# Nanobody substitutions against a DUF503 domain-containing protein

Target, a DUF503 domain-containing protein from Bacillota: MIVGTAKIYLYANWVHSLKEKRMVIKSIIGKAKHRFNISIAEIENQDYHQSIVIGIACVSNSTRMANTVIQNVIEFIEENTEAVVEKVETEIL

Starting binder, a nanobody (VHH): QVQLVESGGGLVQAEGSLRLSCLVSGDLFSNNPVGWYRQAPGKQREFVARIFSSGKIKYADSVRGRFTISKDNSKKTLYLQMGSLQPEDTAVYYCRLLSLTIYWGQGTQVTVSS

Predicted structure:
Amino acid sequence: MIVGTAKIYLYANWVHSLKEKRMVIKSIIGKAKHRFNISIAEIENQDYHQSIVIGIACVSNSTRMANTVIQNVIEFIEENTEAVVEKVETEIL
Amino acid sequence: QVQLVESGGGLVQAEGSLRLSCLVSGDLFSNNPVGWYRQAPGKQREFVARIFSSGKIKYADSVRGRFTISKDNSKKTLYLQMGSLQPEDTAVYYCRLLSLTIYWGQGTQVTVSS
Repeated sequence: MIVGTAKIYLYANWVHSLKEKRMVIKSIIGKAKHRFNISIAEIENQDYHQSIVIGIACVSNSTRMANTVIQNVIEFIEENTEAVVEKVETEIL
Repeated sequence: QVQLVESGGGLVQAEGSLRLSCLVSGDLFSNNPVGWYRQAPGKQREFVARIFSSGKIKYADSVRGRFTISKDNSKKTLYLQMGSLQPEDTAVYYCRLLSLTIYWGQGTQVTVSS
């Protein structure tokens, strides 16, 4: 069993409240869950307005397929938000 | 492994033009998203333009109509043609490649004087 994981670090420079942050995160997570068969959630920096850390996980029987799903999710997120992806950390479990 | 080297920055008068280049070593250039970002003094790095793996192009609103992103896969080079430059465009410009992680260049300074 292969588990592909990623931490995606985003910066949303226009966000000035936790309410605005929750709207951004809800939009990203909702669109990604609708498009991909993945687990996805905010995982760090919950108390910071502009710094967003999203975690994703997918189950696969192939490292190649897990990495492909991860890459597609990251690209989809960038296409569907104005927040800047500053860093990505990936790991195959 | 993957190195990104920007060039083409410099000093230019307002309303002038510059063309930035980014040479990407390695095999990741053709099939991965590439783009330009910038960081002005005292500000966070911001998005300028991006080419997705599909070939789709996106611009920040602040540069739309003035800047054109392009790439040449055979030369492994990403370009940014910057026109109608204003002092607010003054920043260090970074080239970026996305492939399961993010690769940044070292940056090239663009200074627009009035």

The site spans a target helix, bearing Gln71, Ile74 and the acidic Glu75, Glu78 and Glu79, and the neighboring strand around Val84 to Thr90. The binder's CDR1 and CDR2 face the helix, while CDR3 reaches both helix and strand. Numbering is sequential along each chain and follows no antibody scheme.

All structures here are computed models, and every binding outcome is a prediction drawn from them, not a measurement.

## Trial 1: p.Asn32Tyr and p.Ile102Leu

Together, p.Asn32Tyr and p.Ile102Leu may render the binder more potent than the starting design, by prediction. In CDR1, Asn32 only grazes target Gln71, whereas tyrosine rests against it. In CDR3, Leu102 keeps isoleucine's contacts with target Val85, Glu86 and Lys87 but leaves Val88. Binder Lys58 gains a hydrogen bond to the target's Glu78 backbone. Neither substitution can take sole credit, and both carry forward.

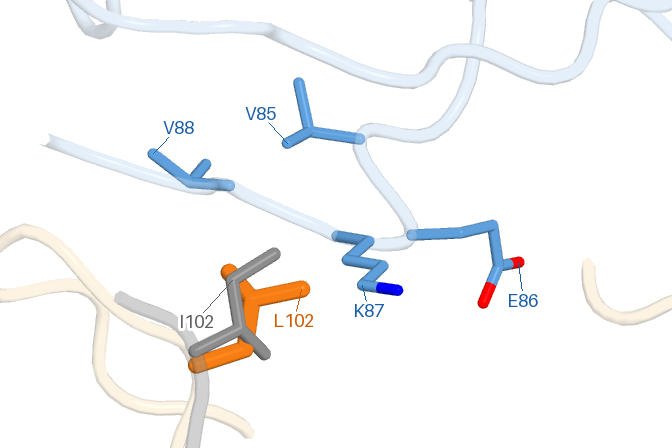
Binder p.Ile102Leu beside target Val85 to Val88, with the old side chain gray, the new one orange and target residues blue. Here and below, any dashes link polar atoms that lie close in one sampled model; a bond that most other predictions lack is treated as absent in the text.

## Trial 2: p.Pro33Asn

Adding p.Pro33Asn should make predicted binding weaker. Like proline, this CDR1 asparagine lies against target Glu75, and it adds hydrogen bonds to the Glu75 backbone and to Glu78. However, binder Tyr37 leaves target Val84, and binder Lys58 loses its bonds to the target backbone at Glu78 and Thr81. Proline's ring may hold the loop in a shape worth more than the new bonds, and it stays.

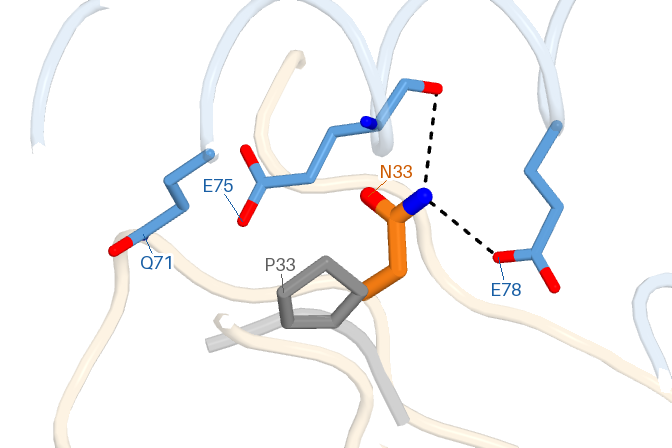
Binder p.Pro33Asn with target Gln71, Glu75 and Glu78.

## Trial 3: p.Leu98Tyr

After p.Leu98Tyr, the binder is predicted to bind far more loosely. Leu98, in CDR3, makes a hydrophobic contact with target Ile74 and a backbone hydrogen bond to Gln71. The tyrosine variant cannot be placed reliably on the target, so its contacts are unknown. The ring may be too bulky for this spot, and Leu98 remains.

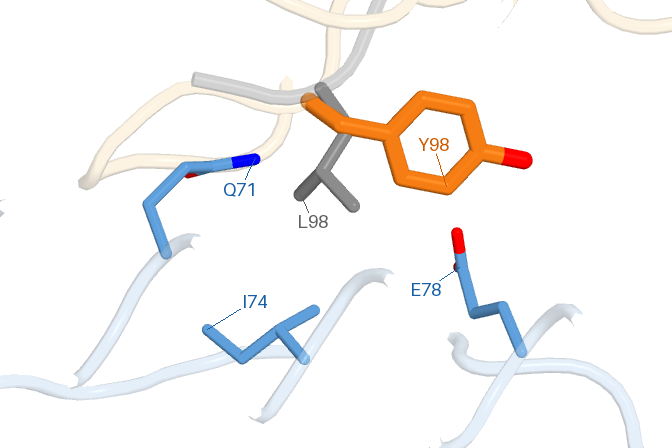
Binder p.Leu98Tyr with target Gln71, Ile74 and Glu78.

## Trial 4: p.Arg96Pro

Relative to the running best, p.Arg96Pro may leave the binder far less potent in the model. Arg96, at the base of CDR3, forms a salt bridge with target Glu78 and a hydrogen bond to the Val85 backbone. With proline, no trustworthy complex emerges. Proline lacks both the charge and a backbone NH, so lost pairing, a distorted backbone or both could be responsible. Arg96 is kept.

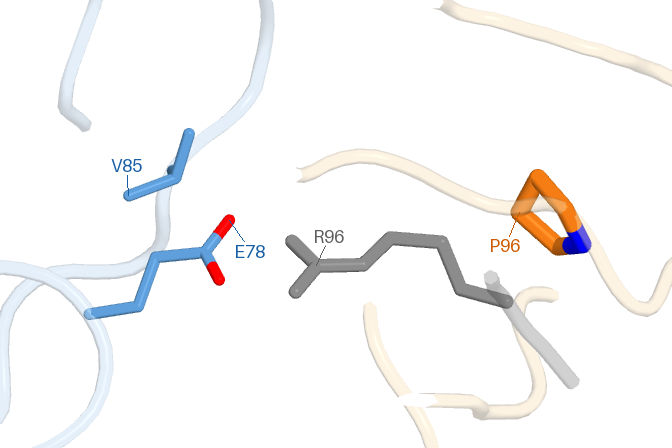
Binder p.Arg96Pro with target Glu78 and Val85.

## Trial 5: p.Leu102Phe

Adding p.Leu102Phe is expected to make binding much weaker. Phenylalanine keeps leucine's contacts along the target strand and also reaches Val88, while binder Lys56 gains a salt bridge to target Glu79. Yet binder Phe52 leaves target Glu78, and binder Lys58 loses its bonds to the target backbone. The larger ring perhaps shifts how the nanobody sits, at CDR2's expense. Leu102 stays.

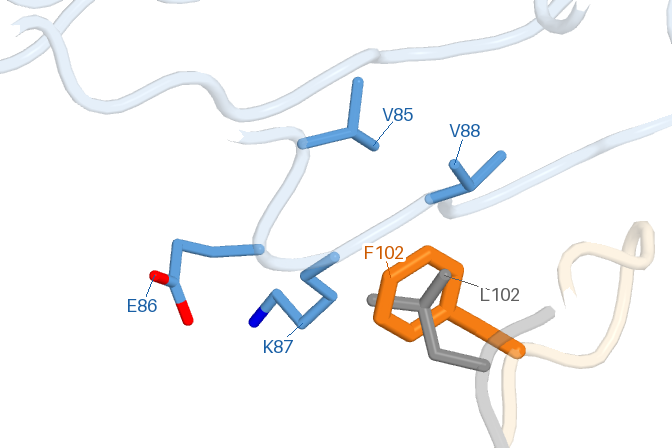
Binder p.Leu102Phe with target Val85, Glu86, Lys87 and Val88.

## Trial 6: p.Tyr32Leu

After p.Tyr32Leu, predicted binding is looser. Leucine only brushes target Gln71, where tyrosine makes firm contact, and binder Lys58 loses its bond to the target's Glu78 backbone. A flat ring plausibly covers the glutamine better than a shorter, branched chain. Tyr32 is retained.

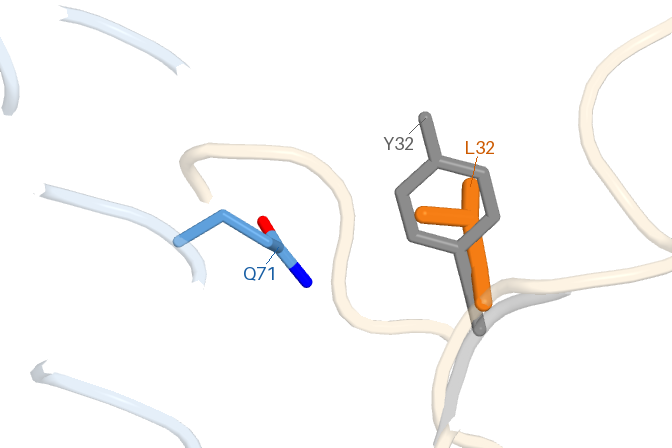
Binder p.Tyr32Leu with target Gln71.

## Trial 7: p.Pro33Ala

The p.Pro33Ala substitution may lower the binder's predicted potency. Alanine still touches target Glu75, so the contacts do not explain the drop. Since asparagine also falls short here, proline's restraint on the backbone is a plausible common factor. Pro33 remains.

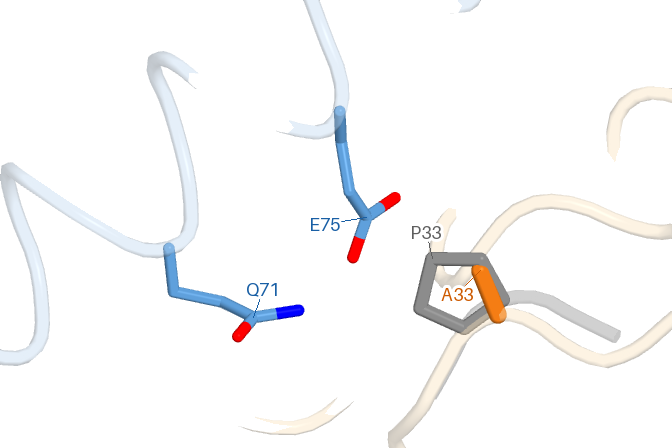
Binder p.Pro33Ala with target Gln71 and Glu75.

## Trial 8: p.Leu98Glu and p.Leu100Gln

Adding p.Leu98Glu and p.Leu100Gln should weaken modeled binding greatly. In the running best, these CDR3 leucines cover target Asn67, Ile70, Gln71 and Ile74, and their backbones hydrogen-bond to Gln71. The variant has no dependable placement. Polar replacements probably suit the isoleucines poorly, and Glu98 brings negative charge toward an acidic helix, but their effects cannot be separated. Both leucines stay.

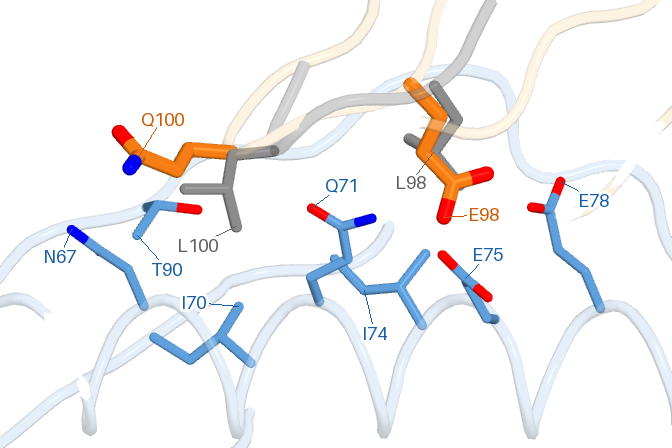
Binder p.Leu98Glu and p.Leu100Gln with the target helix, including Ile70, Gln71 and Ile74, and Thr90.

## Trial 9: p.Thr101Arg

After p.Thr101Arg, the binder is predicted to bind tighter. Thr101, in CDR3, has no steady target contact in the running best, and arginine only skims target Val88. Neighboring Leu100 gains a backbone hydrogen bond to target Thr90, while binder Lys58 loses its bond to the target's Glu78 backbone. The benefit may be indirect, through better seating of CDR3 or added positive charge near an acidic site. Arg101 joins the running best.

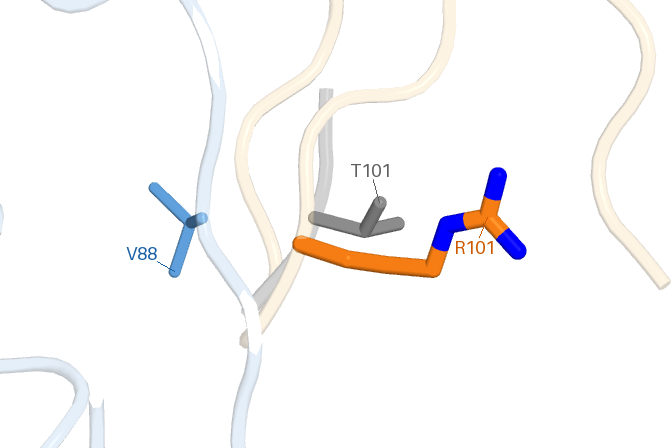
Binder p.Thr101Arg with target Val88.

## Trial 10: p.Pro33Asn with Arg101 present

On this background, p.Pro33Asn may render the binder far less potent, the model suggests. Asparagine again adds hydrogen bonds to target Glu75 and Glu78. Meanwhile, binder Tyr37 leaves target Val84, binder Leu102 loses a contact it had regained with target Val88, and binder Leu98 loses its backbone bond to target Gln71. Local gains again seem to come with wider disturbance, and Pro33 stays.

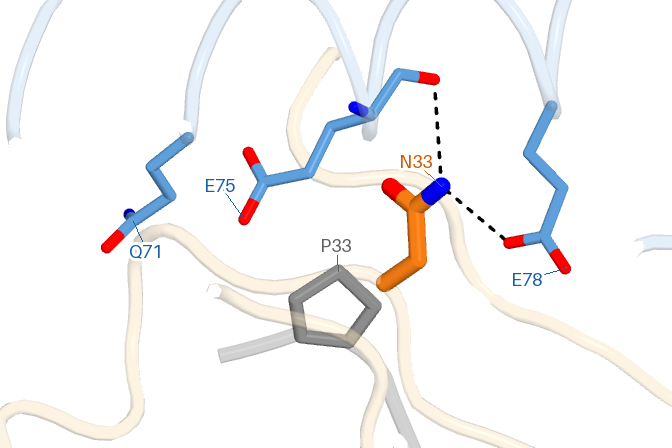
Binder p.Pro33Asn with target Gln71, Glu75 and Glu78.

## Trial 11: p.Phe52Tyr and p.Ser99Val

Adding p.Phe52Tyr and p.Ser99Val should leave predicted binding about the same. In CDR2, Phe52 lies against target Glu78 and Glu79, while tyrosine keeps only Glu79. In CDR3, valine hardly reaches target Gln71, just like serine. Binder Arg96 loses its bond to the target's Val85 backbone. The substitutions could each be neutral or could cancel, and neither is adopted.

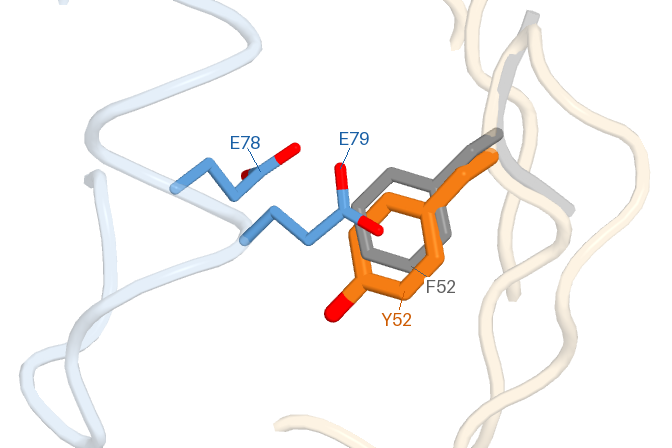
Binder p.Phe52Tyr with target Glu78 and Glu79.

## Trial 12: p.Phe52Tyr

After p.Phe52Tyr alone, the binder is expected to bind more loosely. The ring again loses target Glu78 and keeps Glu79, and its added hydroxyl, which finds no target hydrogen bond, may be awkward to accommodate. The comparison suggests that Val99 offsets this cost in the preceding trial, though its contacts do not show how. Phe52 is kept.

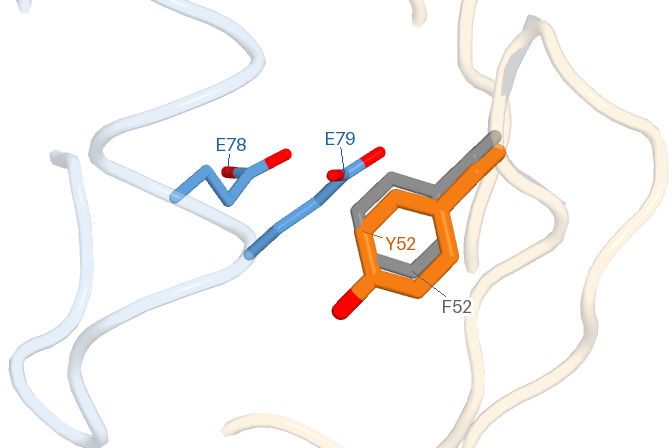
Binder p.Phe52Tyr, made alone, with target Glu78 and Glu79.

## Trial 13: p.Leu98Phe

Compared with the running best, p.Leu98Phe may cut predicted potency sharply. Where leucine fits against target Ile74, phenylalanine yields no reliable binding arrangement. It is hydrophobic and lacks tyrosine's hydroxyl, so the trouble with both rings is probably size or shape. Leu98 remains.

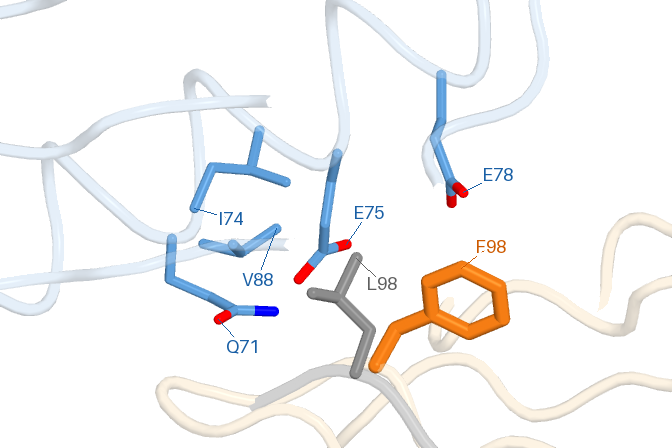
Binder p.Leu98Phe, overlaid on the earlier design's pose, with target Gln71, Ile74, Glu75, Glu78 and Val88.

## Trial 14: p.Ser99Tyr

Adding p.Ser99Tyr is expected to make binding tighter. Serine scarcely meets target Gln71, but tyrosine settles against it, so rings from both CDR1 and CDR3 now contact this glutamine. The broader contact apparently outweighs binder Tyr37 losing touch with target Val84. Tyr99 enters the running best.

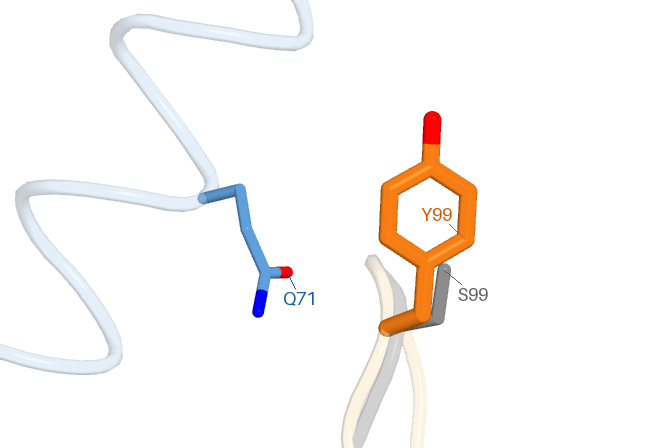
Binder p.Ser99Tyr with target Gln71.

## Trial 15: p.Phe52Gly

After p.Phe52Gly, the binder is predicted to bind about as before. Phe52 now rests only against target Glu79, and glycine gives up most of that contact, but binder Arg50 gains a salt bridge to the same glutamate. The charge pair may compensate for the ring, making this position easier to empty than to enlarge with a hydroxyl. With no clear gain, Phe52 stays.

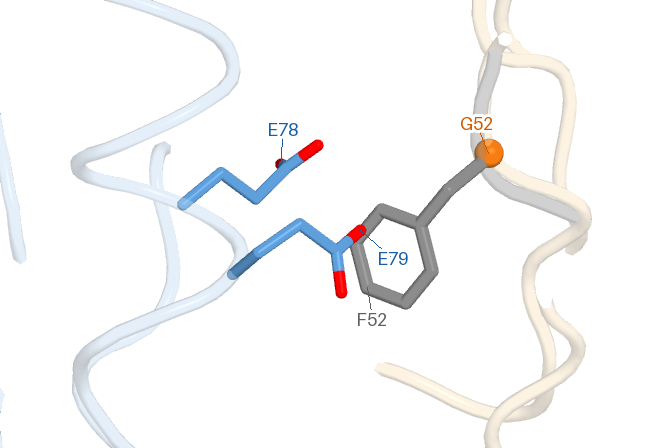
Binder p.Phe52Gly with target Glu78 and Glu79.

## Trial 16: p.Tyr32Lys and p.Tyr99Leu

Together, p.Tyr32Lys and p.Tyr99Leu may make the binder less potent in the model. Both tyrosines lie against target Gln71, and both replacements merely graze it. Lys32 also brushes target Glu75 without forming a salt bridge. A new bridge from binder Lys56 to target Glu79 does not appear to repay the lost rings, though the cost cannot be divided between them. Both tyrosines are retained.

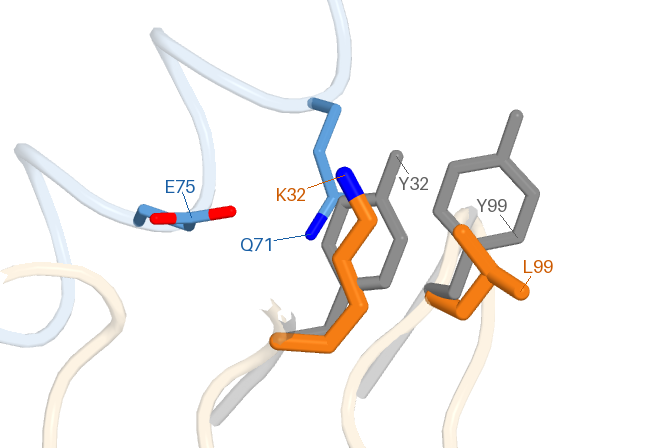
Binder p.Tyr32Lys and p.Tyr99Leu with target Gln71 and Glu75.

## Trial 17: p.Phe52Ala and p.Leu98Tyr

Adding p.Phe52Ala and p.Leu98Tyr should make predicted binding far weaker. The substitutions remove the side chains that meet target Glu79 and Ile74, respectively, and no credible complex results. Tyr98 is the likelier cause, since it has this effect alone and glycine is tolerated at binder position 52, but alanine is not tested separately. Neither carries forward.

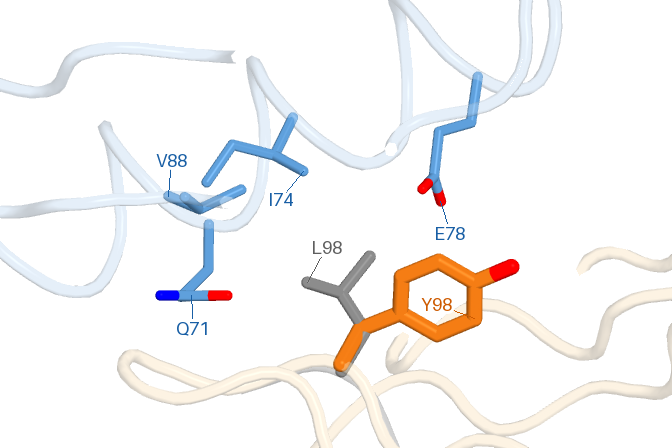
Binder p.Leu98Tyr with target Gln71, Ile74, Glu78 and Val88.

## Trial 18: p.Tyr99Asp

After p.Tyr99Asp, the binder is expected to bind much more loosely. Aspartate keeps little of tyrosine's contact with target Gln71. Binder Leu100 loses its backbone bond to target Thr90, and binder Lys58 its salt bridge to target Glu82. Framework residues Tyr37, Arg45 and Phe47 instead engage target Val84, Glu86 and Glu82, respectively. This suggests that the binder shifts, perhaps because the acidic helix repels the new charge. Tyr99 stays.

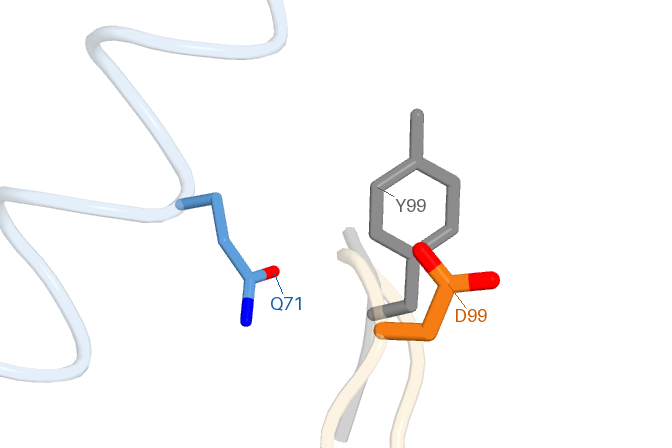
Binder p.Tyr99Asp with target Gln71.

## The resulting design

The overall best comes from trial 14 and carries p.Asn32Tyr, p.Ser99Tyr, p.Thr101Arg and p.Ile102Leu. It is predicted to bind far better than the starting design, with a confidently modeled interface.

Final sequence: QVQLVESGGGLVQAEGSLRLSCLVSGDLFSNYPVGWYRQAPGKQREFVARIFSSGKIKYADSVRGRFTISKDNSKKTLYLQMGSLQPEDTAVYYCRLLYLRLYWGQGTQVTVSS

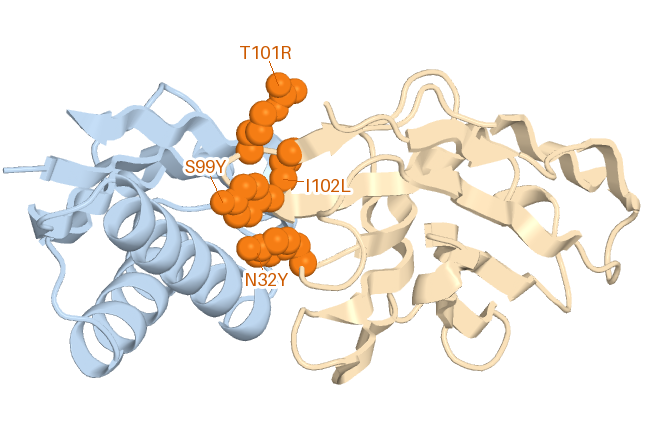
The whole final complex, with the target pale blue, the binder pale orange and the side chains that differ from the start as orange spheres.

## What this target wants from a binder

The predictions favor an interface built around target Gln71, with tyrosines at binder positions 32 and 99 lying against it and the backbones of Leu98 and Leu100 hydrogen-bonding to it. They favor aliphatic side chains nearby: Leu98 against target Ile74, Leu100 reaching target Asn67 and Thr90, and Leu102 along the strand from Val85 to Val88. The evidence is strongest for Leu98, since Leu100 is changed only in combination.

The acidic surface is met by positive and polar partners. Binder Arg50 and Arg96 pair with target Glu78, Lys58 pairs with Glu82, and Ser53 hydrogen-bonds to Glu75. Arginine is favored at binder position 101 despite little direct contact, and proline at 33, probably for loop shape. Position 52 accepts phenylalanine or glycine.

The predictions argue against aromatic rings at binder positions 98 and 102, proline at 96, tyrosine alone at 52, and acidic or polar replacements in the stretch from 98 to 100 that take away its rings or leucines. New hydrogen bonds or salt bridges are no guarantee of a predicted gain when contacts elsewhere are given up.